# Designing a nanobody against a DUF4440 domain-containing protein

Target, a DUF4440 domain-containing protein from Microbacteriaceae: MWDDDADRYAVVVAAEIALLSSEVRTDADRVQALLAPDFAEIGASGRRWLRTETVVELSNEDSRAVPETADWLFNELSPGIVLVNYRLIAEGRESRRSSIWQLSDSGPVLRFHQGTVIPG

Starting nanobody, numbered sequentially rather than by an antibody scheme: QVQLVESGGSLVQPGGSLRLSCAASGRINVIDIIGWFRQAPGKEREFVAAIFLASDYANYADSAKGRFTLSRDNTKNTVYLQMNSLKPDDTAVYYCAASLALSEFKSPEKYNYWGQGTQVTVSS

A model of the two together, with the target as the first chain:
């Protein structure tokens, strides 16, 4: 069941937003701490990125402001496995994001991320 | 090493406002979360609010929602807790704490560093 209670999923929200910030994205140790060992993502071009590729690519980014986010929805697929949807607005472009987070006592790790561009 | 110093605690009347400060120094770039806890006499420390520093995302205990607001001054490495509409039940020593991990943030045992506390008293 989809849920819009961001307070219930505060750690997931905070972790997702941390990965949107340049402070975290350009720090390979902090990025690696938030990514599952088998993490993969699909970028807007359709390219699939593996964990190591994502860490390297992010470490070379220019600084930017944290993008605006909205319309957060959560679906806990099983205990500790949370599917997240939200809308991201940056530089006049919008996309919908899907993430799968795994929660444990050692903290949240991202298993999968994909963005889909919303056509202007 | 991280050092935390709280300030701003005072005696106020019910309905009043206070702003608490938590100034961090030392190896502050390793801090993921700044949390505020409070402890009334004879009770255990209870969660009040926390801010996730990389995201500026804040979370509040039910008792604080709508009345308390977290904010930051990055130039001074300081987190503020603005407390409005104070009630006698808010009387406690308020502590700021720092966690070096992005994890469970409502439990005091998950925090690595603690300030000395600042007293807030709400009384007529």
């Amino acid at each position: 069941m989809w849920d819009d209670d961001a307070d219930r999923y505060a750690v997931v929200v905070a972790a997702e937003i941390a990965l949107l910030s340049s402070e975290v994205r350009t720090d390979a140790d902090r990025v690696q701490a938030l990514l599952a060992p088998d993490f993969a993502e699909i970028g807007a071009s359709g390219r699939r990125w593996l964990r190591t590729e994502t860490v390297v690519e992010l470490s070379n980014e220019d600084s930017r402001a944290v993008p605006e986010t909205a319309d957060w929805l959560f679906n806990e697929l099983s205990p500790g496995i949370v599917l997240v949807n939200y809308r991201l607005i940056a530089e006049g472009r919008e996309s919908r994001r899907s993430s799968i987070w795994q929660l444990s006592d050692s903290g949240p790790v991202l298993r999968f991320h994909q963005g889909t561009v919303i056509p202007g | 090493q991280v050092q935390l110093v709280e300030s701003g605690g005072s005696l106020v009347q019910p309905g009043g406002s206070l702003r608490l400060s938590c100034a961090a120094s030392g190896r502050i770039n390793v801090i993921d979360i700044i949390g505020w806890f409070r402890q009334a006499p004879g009770k255990e420390r209870e969660f009040v609010a926390a801010i996730f520093l990389a995201s500026d995302y804040a979370n509040y205990a039910d008792s604080a929602k709508g009345r308390f607001t977290l904010s930051r001054d990055n130039t001074k490495n300081t987190v503020y807790l603005q407390m409005n509409s104070l009630k006698p039940d808010d009387t406690a020593v308020y502590y700021c704490a720092a966690s070096l991990a992005l994890s469970e943030f409502k439990s005091p045992e998950k925090y690595n560093y603690w300030g000395q506390g600042t007293q807030v008293t709400v009384s007529s």

All structures and binding outcomes here are computed predictions, with no experiment behind them.

## 1. S103Y

Q: The binder's S103, in CDR3, only grazes the target's V11. What happens with tyrosine in its place?

A: The replacement is predicted to be deleterious, and the starting design remains the template, the best design so far. The variant has no reliable modelled pose, so its contacts are unknown. A large ring may not fit where the small serine sits.

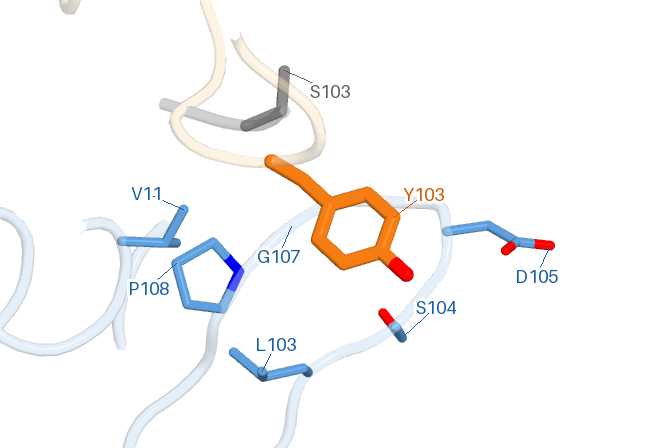
S103Y near the target's V11 and P108, with the old side chain in gray, the new one in orange and target residues in blue. Dashes in these pictures mark polar contacts in a single prediction; the text follows the consensus of the predictions, so the two can differ.

## 2. S55A

Q: In CDR2, the binder's S55 rests against the target's I17. How does alanine compare?

A: S55A is predicted to be strongly beneficial, and this variant becomes the template. A55 keeps the I17 contact and adds the target's A14, while the binder's F52 gains the target's V11. Burying a hydroxyl without a hydrogen-bond partner is costly, so a plain methyl group probably suits this nonpolar stretch of helix better.

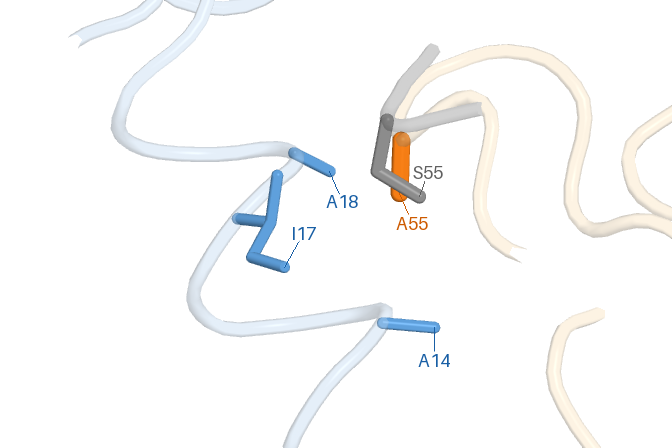
S55A beside the target's A14, I17 and A18.

## 3. S103A

Q: What if the binder's S103, with its faint contact to the target's V11, becomes alanine?

A: This is predicted to be neutral, so the template keeps serine. A103 touches V11 just as lightly. The hydroxyl seems dispensable, and the tyrosine result suggests that size matters more here than polarity.

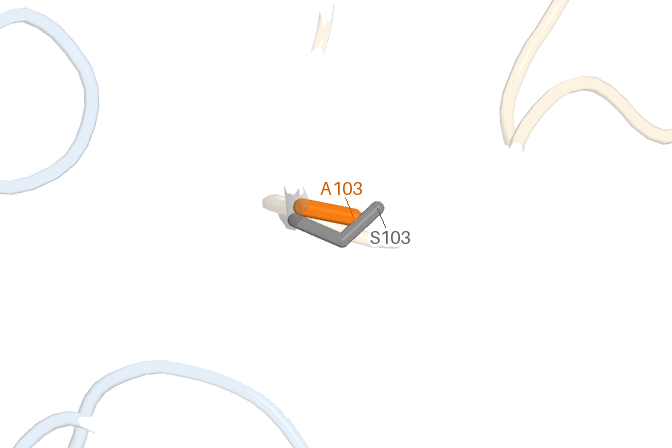
S103A, with no target residue close enough to be drawn.

## 4. A54V

Q: The binder's A54, in CDR2, brushes the target's A18, S21, E23, V24 and R30. What does the larger valine do?

A: Its effect is predicted to be neutral, and alanine stays. V54 packs against A18 and V24. Elsewhere, the binder's N59 and K110 form hydrogen bonds to the backbone of the target's D7 and D105, respectively. There is evidently room for valine, but the contacts do not explain why these additions bring no gain.

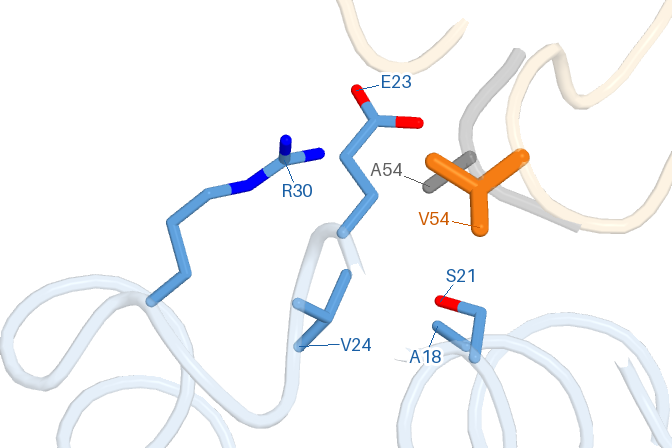
A54V among the target's A18, S21, E23, V24 and R30.

## 5. S107R

Q: The binder's S107, in CDR3, has no lasting contact with the target. How does arginine fare there?

A: S107R is predicted to be neutral and is not carried forward. R107 also finds no steady partner. Although the target has many acidic residues, a positive charge probably needs to sit close to one of them to count.

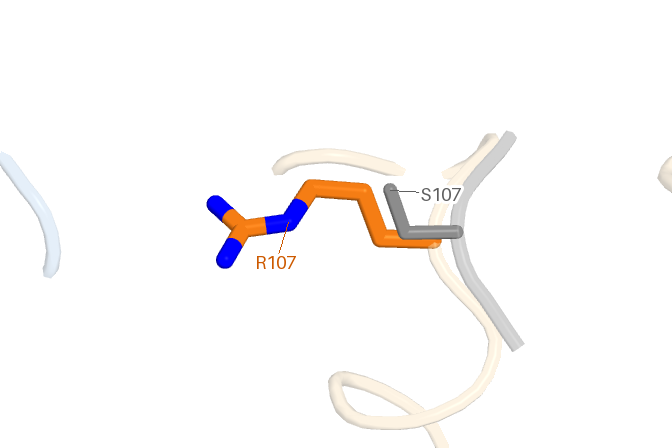
S107R, with no target residue near enough to show.

## 6. F52K

Q: The binder's F52, in CDR2, lies against the target's A10, V11 and A14. What follows from replacing it with lysine?

A: The variant is predicted to be strongly deleterious, and F52 stays. No dependable pose emerges. Lysine presumably gives up the ring's broad packing surface and brings a charge to small nonpolar residues that cannot compensate for it.

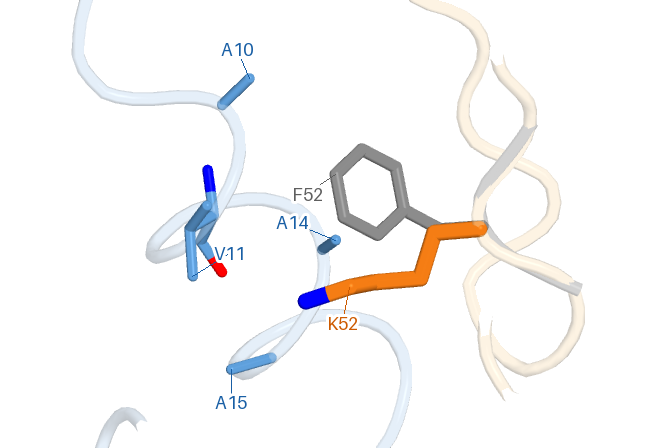
F52K laid onto the template's pose, by the target's A10, V11, A14 and A15.

## 7. F52E

Q: What about glutamate in place of the binder's F52, facing the same target residues, A10, V11 and A14?

A: This too is predicted to be strongly deleterious, leaving the template unchanged. Again the complex cannot be modelled with confidence. Since both charges fare badly, the likely problem is trading a hydrophobic ring for a charged group of either sign.

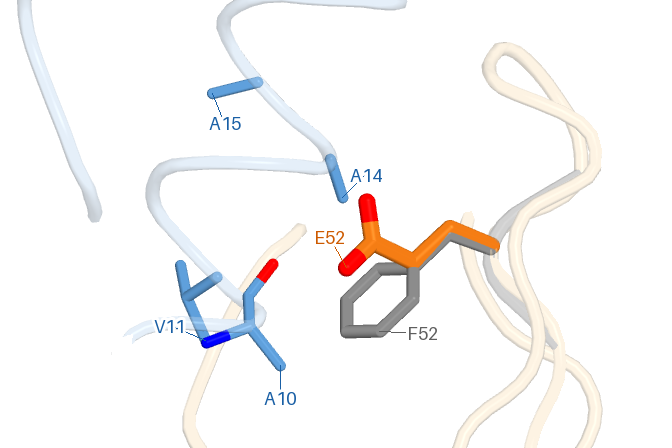
F52E superimposed on the template's pose, near the target's A10, V11, A14 and A15.

## 8. L102I

Q: In CDR3, the binder's L102 contacts the target's A15 and P108. What does its isomer, isoleucine, change?

A: L102I is predicted to be strongly beneficial and joins S55A in the template. I102 retains A15 but exchanges P108 for the target's L34. The two side chains match in size and are similarly hydrophobic, so shape is the probable cause: branching closer to the backbone may fit the space between the helical residues A15 and L34 more snugly.

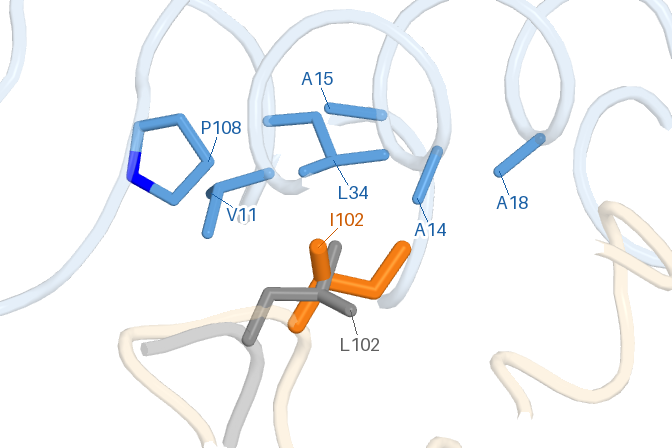
L102I with the target's A15, L34, P108 and their neighbors.

## 9. D56N

Q: The binder's D56, in CDR2, makes no persistent target contact. What is the effect of removing its charge with asparagine?

A: The change is predicted to be neutral, and D56 is retained. N56 likewise stays clear of the target. Despite lying between interface residues, this side chain appears to contribute little through its charge.

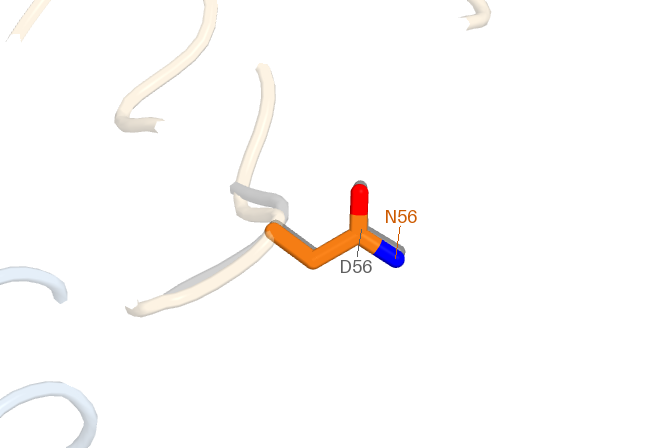
D56N, with no target residue within drawing range.

## 10. F52Y

Q: In the current template, the binder's F52 packs against the target's A14. How does tyrosine, which adds a hydroxyl to the ring, perform?

A: It is predicted to be deleterious, though less so than lysine or glutamate, and phenylalanine remains. Y52 still meets A14, but the binder's F105 loses the target's V11. The hydroxyl may crowd this nonpolar patch and disturb the neighboring packing.

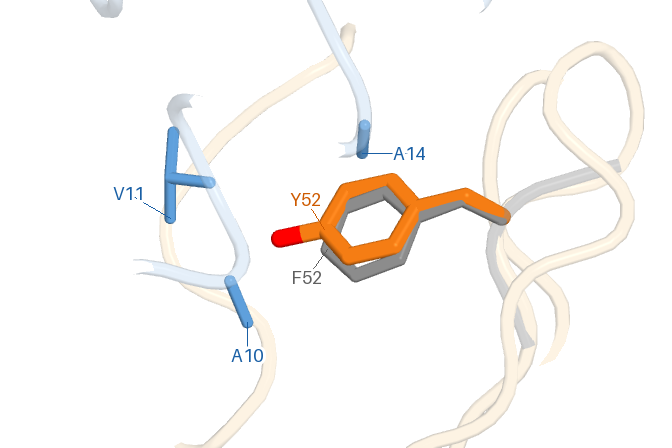
F52Y next to the target's A10, V11 and A14.

## 11. A101I

Q: The binder's A101, in CDR3, has no stable contact with the target. What happens when it grows to isoleucine?

A: A101I is predicted to be deleterious and is dropped. I101 merely skims the target's S106. The binder's I102 shifts from the target's L34 back to P108, and the binder's A54 loses the target's A18. The added bulk probably displaces CDR3 and alters how the nanobody sits, spoiling existing contacts for little return.

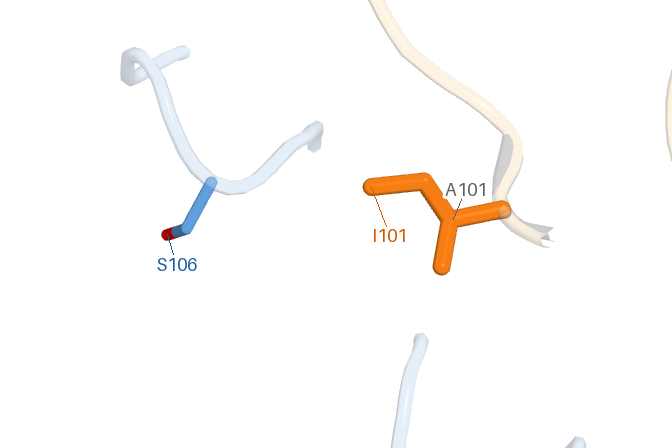
A101I near the target's S106.

## 12. Y57E

Q: The binder's Y57, in CDR2, hydrogen-bonds to the backbone of the target's A6 and packs against A10 and V13. How does glutamate compare?

A: This variant is predicted to be deleterious, so Y57 stays. E57 touches the target's I17 instead, giving up both the hydrogen bond and the original packing. A flexible, charged side chain is probably a poor substitute for a ring lying along a largely nonpolar helix face.

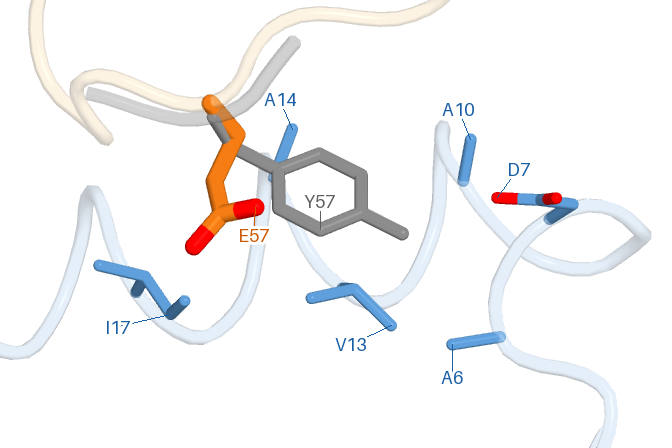
Y57E alongside the target's A6, D7, A10, V13, A14 and I17.

## 13. K110N

Q: In CDR3, the binder's K110 donates a hydrogen bond to the backbone of the target's D105. What does the shorter asparagine do?

A: The replacement is predicted to be neutral, and the template keeps lysine. N110 has no steady contact, so the bond disappears at no evident cost. A hydrogen bond from a flexible side chain to a loop may be worth little when water can satisfy both partners.

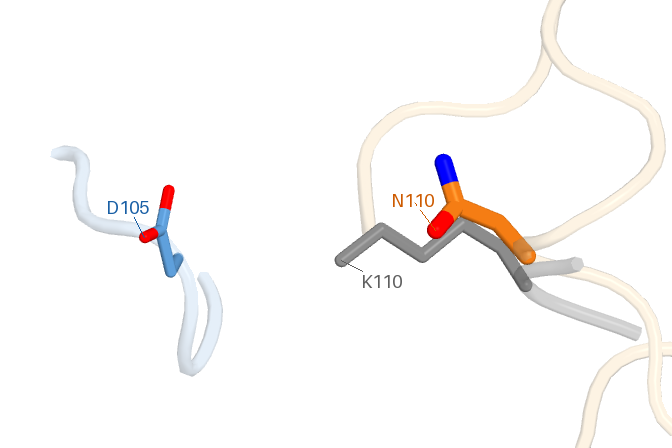
K110N and the target's D105.

## 14. Y57W

Q: What if tryptophan replaces the binder's Y57, which bonds to the backbone of the target's A6 and lies against A10 and V13?

A: Y57W is predicted to be strongly deleterious and is not kept. W57 packs against A6, A10 and V13, but the hydrogen bond is gone. Glutamate also loses that bond and suffers less, so the contacts alone do not explain the size of the drop. The larger ring may be an awkward fit as well.

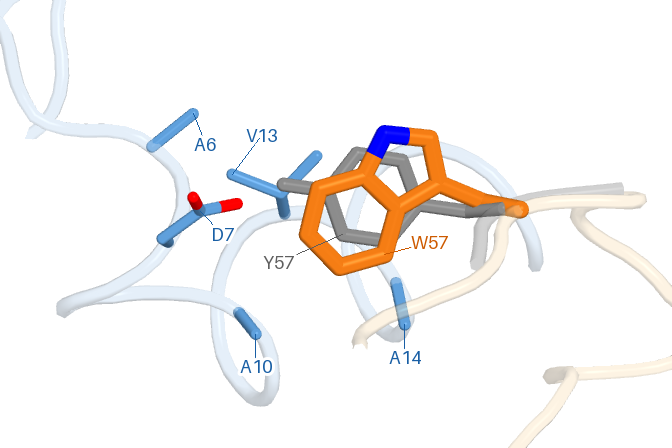
Y57W by the target's A6, D7, A10, V13 and A14.

## 15. I102D

Q: The binder's I102 sits against the target's A15 and L34. How does aspartate fare in that position?

A: It is predicted to be strongly deleterious, and I102 remains. The variant yields no trustworthy pose. A short, charged side chain would lose hydrophobic packing, and its carboxylate would probably be stripped of water with no partner to make up for it.

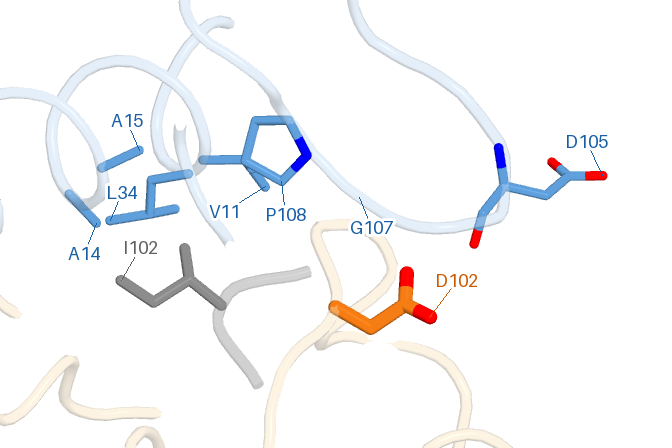
I102D placed on the template's pose, with target residues including A15, L34 and P108.

## 16. I102Y

Q: What about tyrosine in place of the binder's I102, which contacts the target's A15 and L34?

A: The variant is predicted to be deleterious, though milder than aspartate, and the template stands. Y102 meets the target's A14, A15 and P108 but misses L34, while the binder's Y57 gains A14. Like leucine, tyrosine touches P108 rather than L34, which supports the idea that this site rewards isoleucine's shape over sheer size.

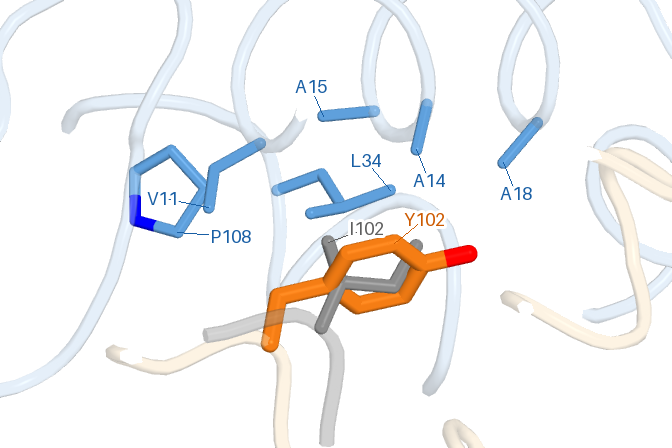
I102Y amid the target's A14, A15, L34, P108 and nearby residues.

## 17. A54Q

Q: The binder's A54 now packs against the target's A18. What does the longer, polar glutamine do?

A: A54Q is predicted to be deleterious, so alanine is kept. Q54 contacts the target's A18, V24 and R30 and hydrogen-bonds to E23. The binder's Y57 and N59 also gain hydrogen bonds to the target's D7, the latter to its backbone. However, the binder's I102 loses the target's L34, as it does with A101I. Accommodating glutamine may shift the nanobody enough to cost packing that outweighs the new bonds.

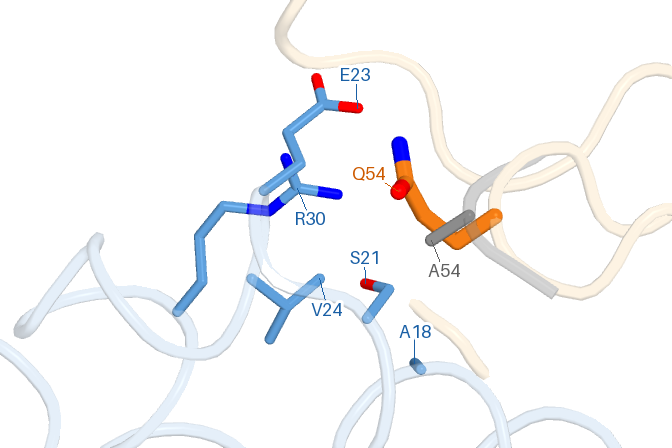
A54Q among the target's A18, S21, E23, V24 and R30.

## What does this target want from a binder?

The best design overall is S55A+L102I, with a confidently modelled interface and predicted binding far better than that of the starting nanobody.

Final sequence: QVQLVESGGSLVQPGGSLRLSCAASGRINVIDIIGWFRQAPGKEREFVAAIFLAADYANYADSAKGRFTLSRDNTKNTVYLQMNSLKPDDTAVYYCAASLAISEFKSPEKYNYWGQGTQVTVSS

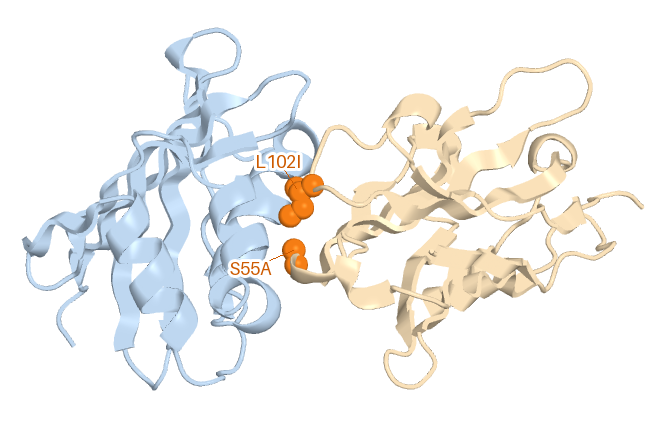
The final complex, with the target in pale blue, the binder in pale orange and the side chains changed from the start as orange spheres.

The predictions favor closely fitted nonpolar side chains along the target's helix from A10 to A18. On the binder, that means phenylalanine at 52 against A14, alanine at 55 against A14 and I17, and isoleucine at 102 against A15 and L34. Position 57 prefers tyrosine, which covers the target's A10 and V13 while bonding to the backbone of A6. Position 54, beside the target's A18, does well with alanine and tolerates valine.

The modelled interface also includes the binder's F105 against the target's A10 and V11, the binder's N59 against A10, and salt bridges from the binder's D32 and framework K65 to the target's R30 and D7, respectively. These binder residues are never replaced, so their importance is untested. The binder's positions 56, 107 and 110 are indifferent to the replacements tried.

The predictions argue against charge at binder positions 52, 57 and 102, and against extra bulk at 52, 57, 101, 102 and 103 or glutamine at 54. They favor preserving the hydrophobic fit, particularly the binder's I102 against the target's L34, over adding contacts at its expense.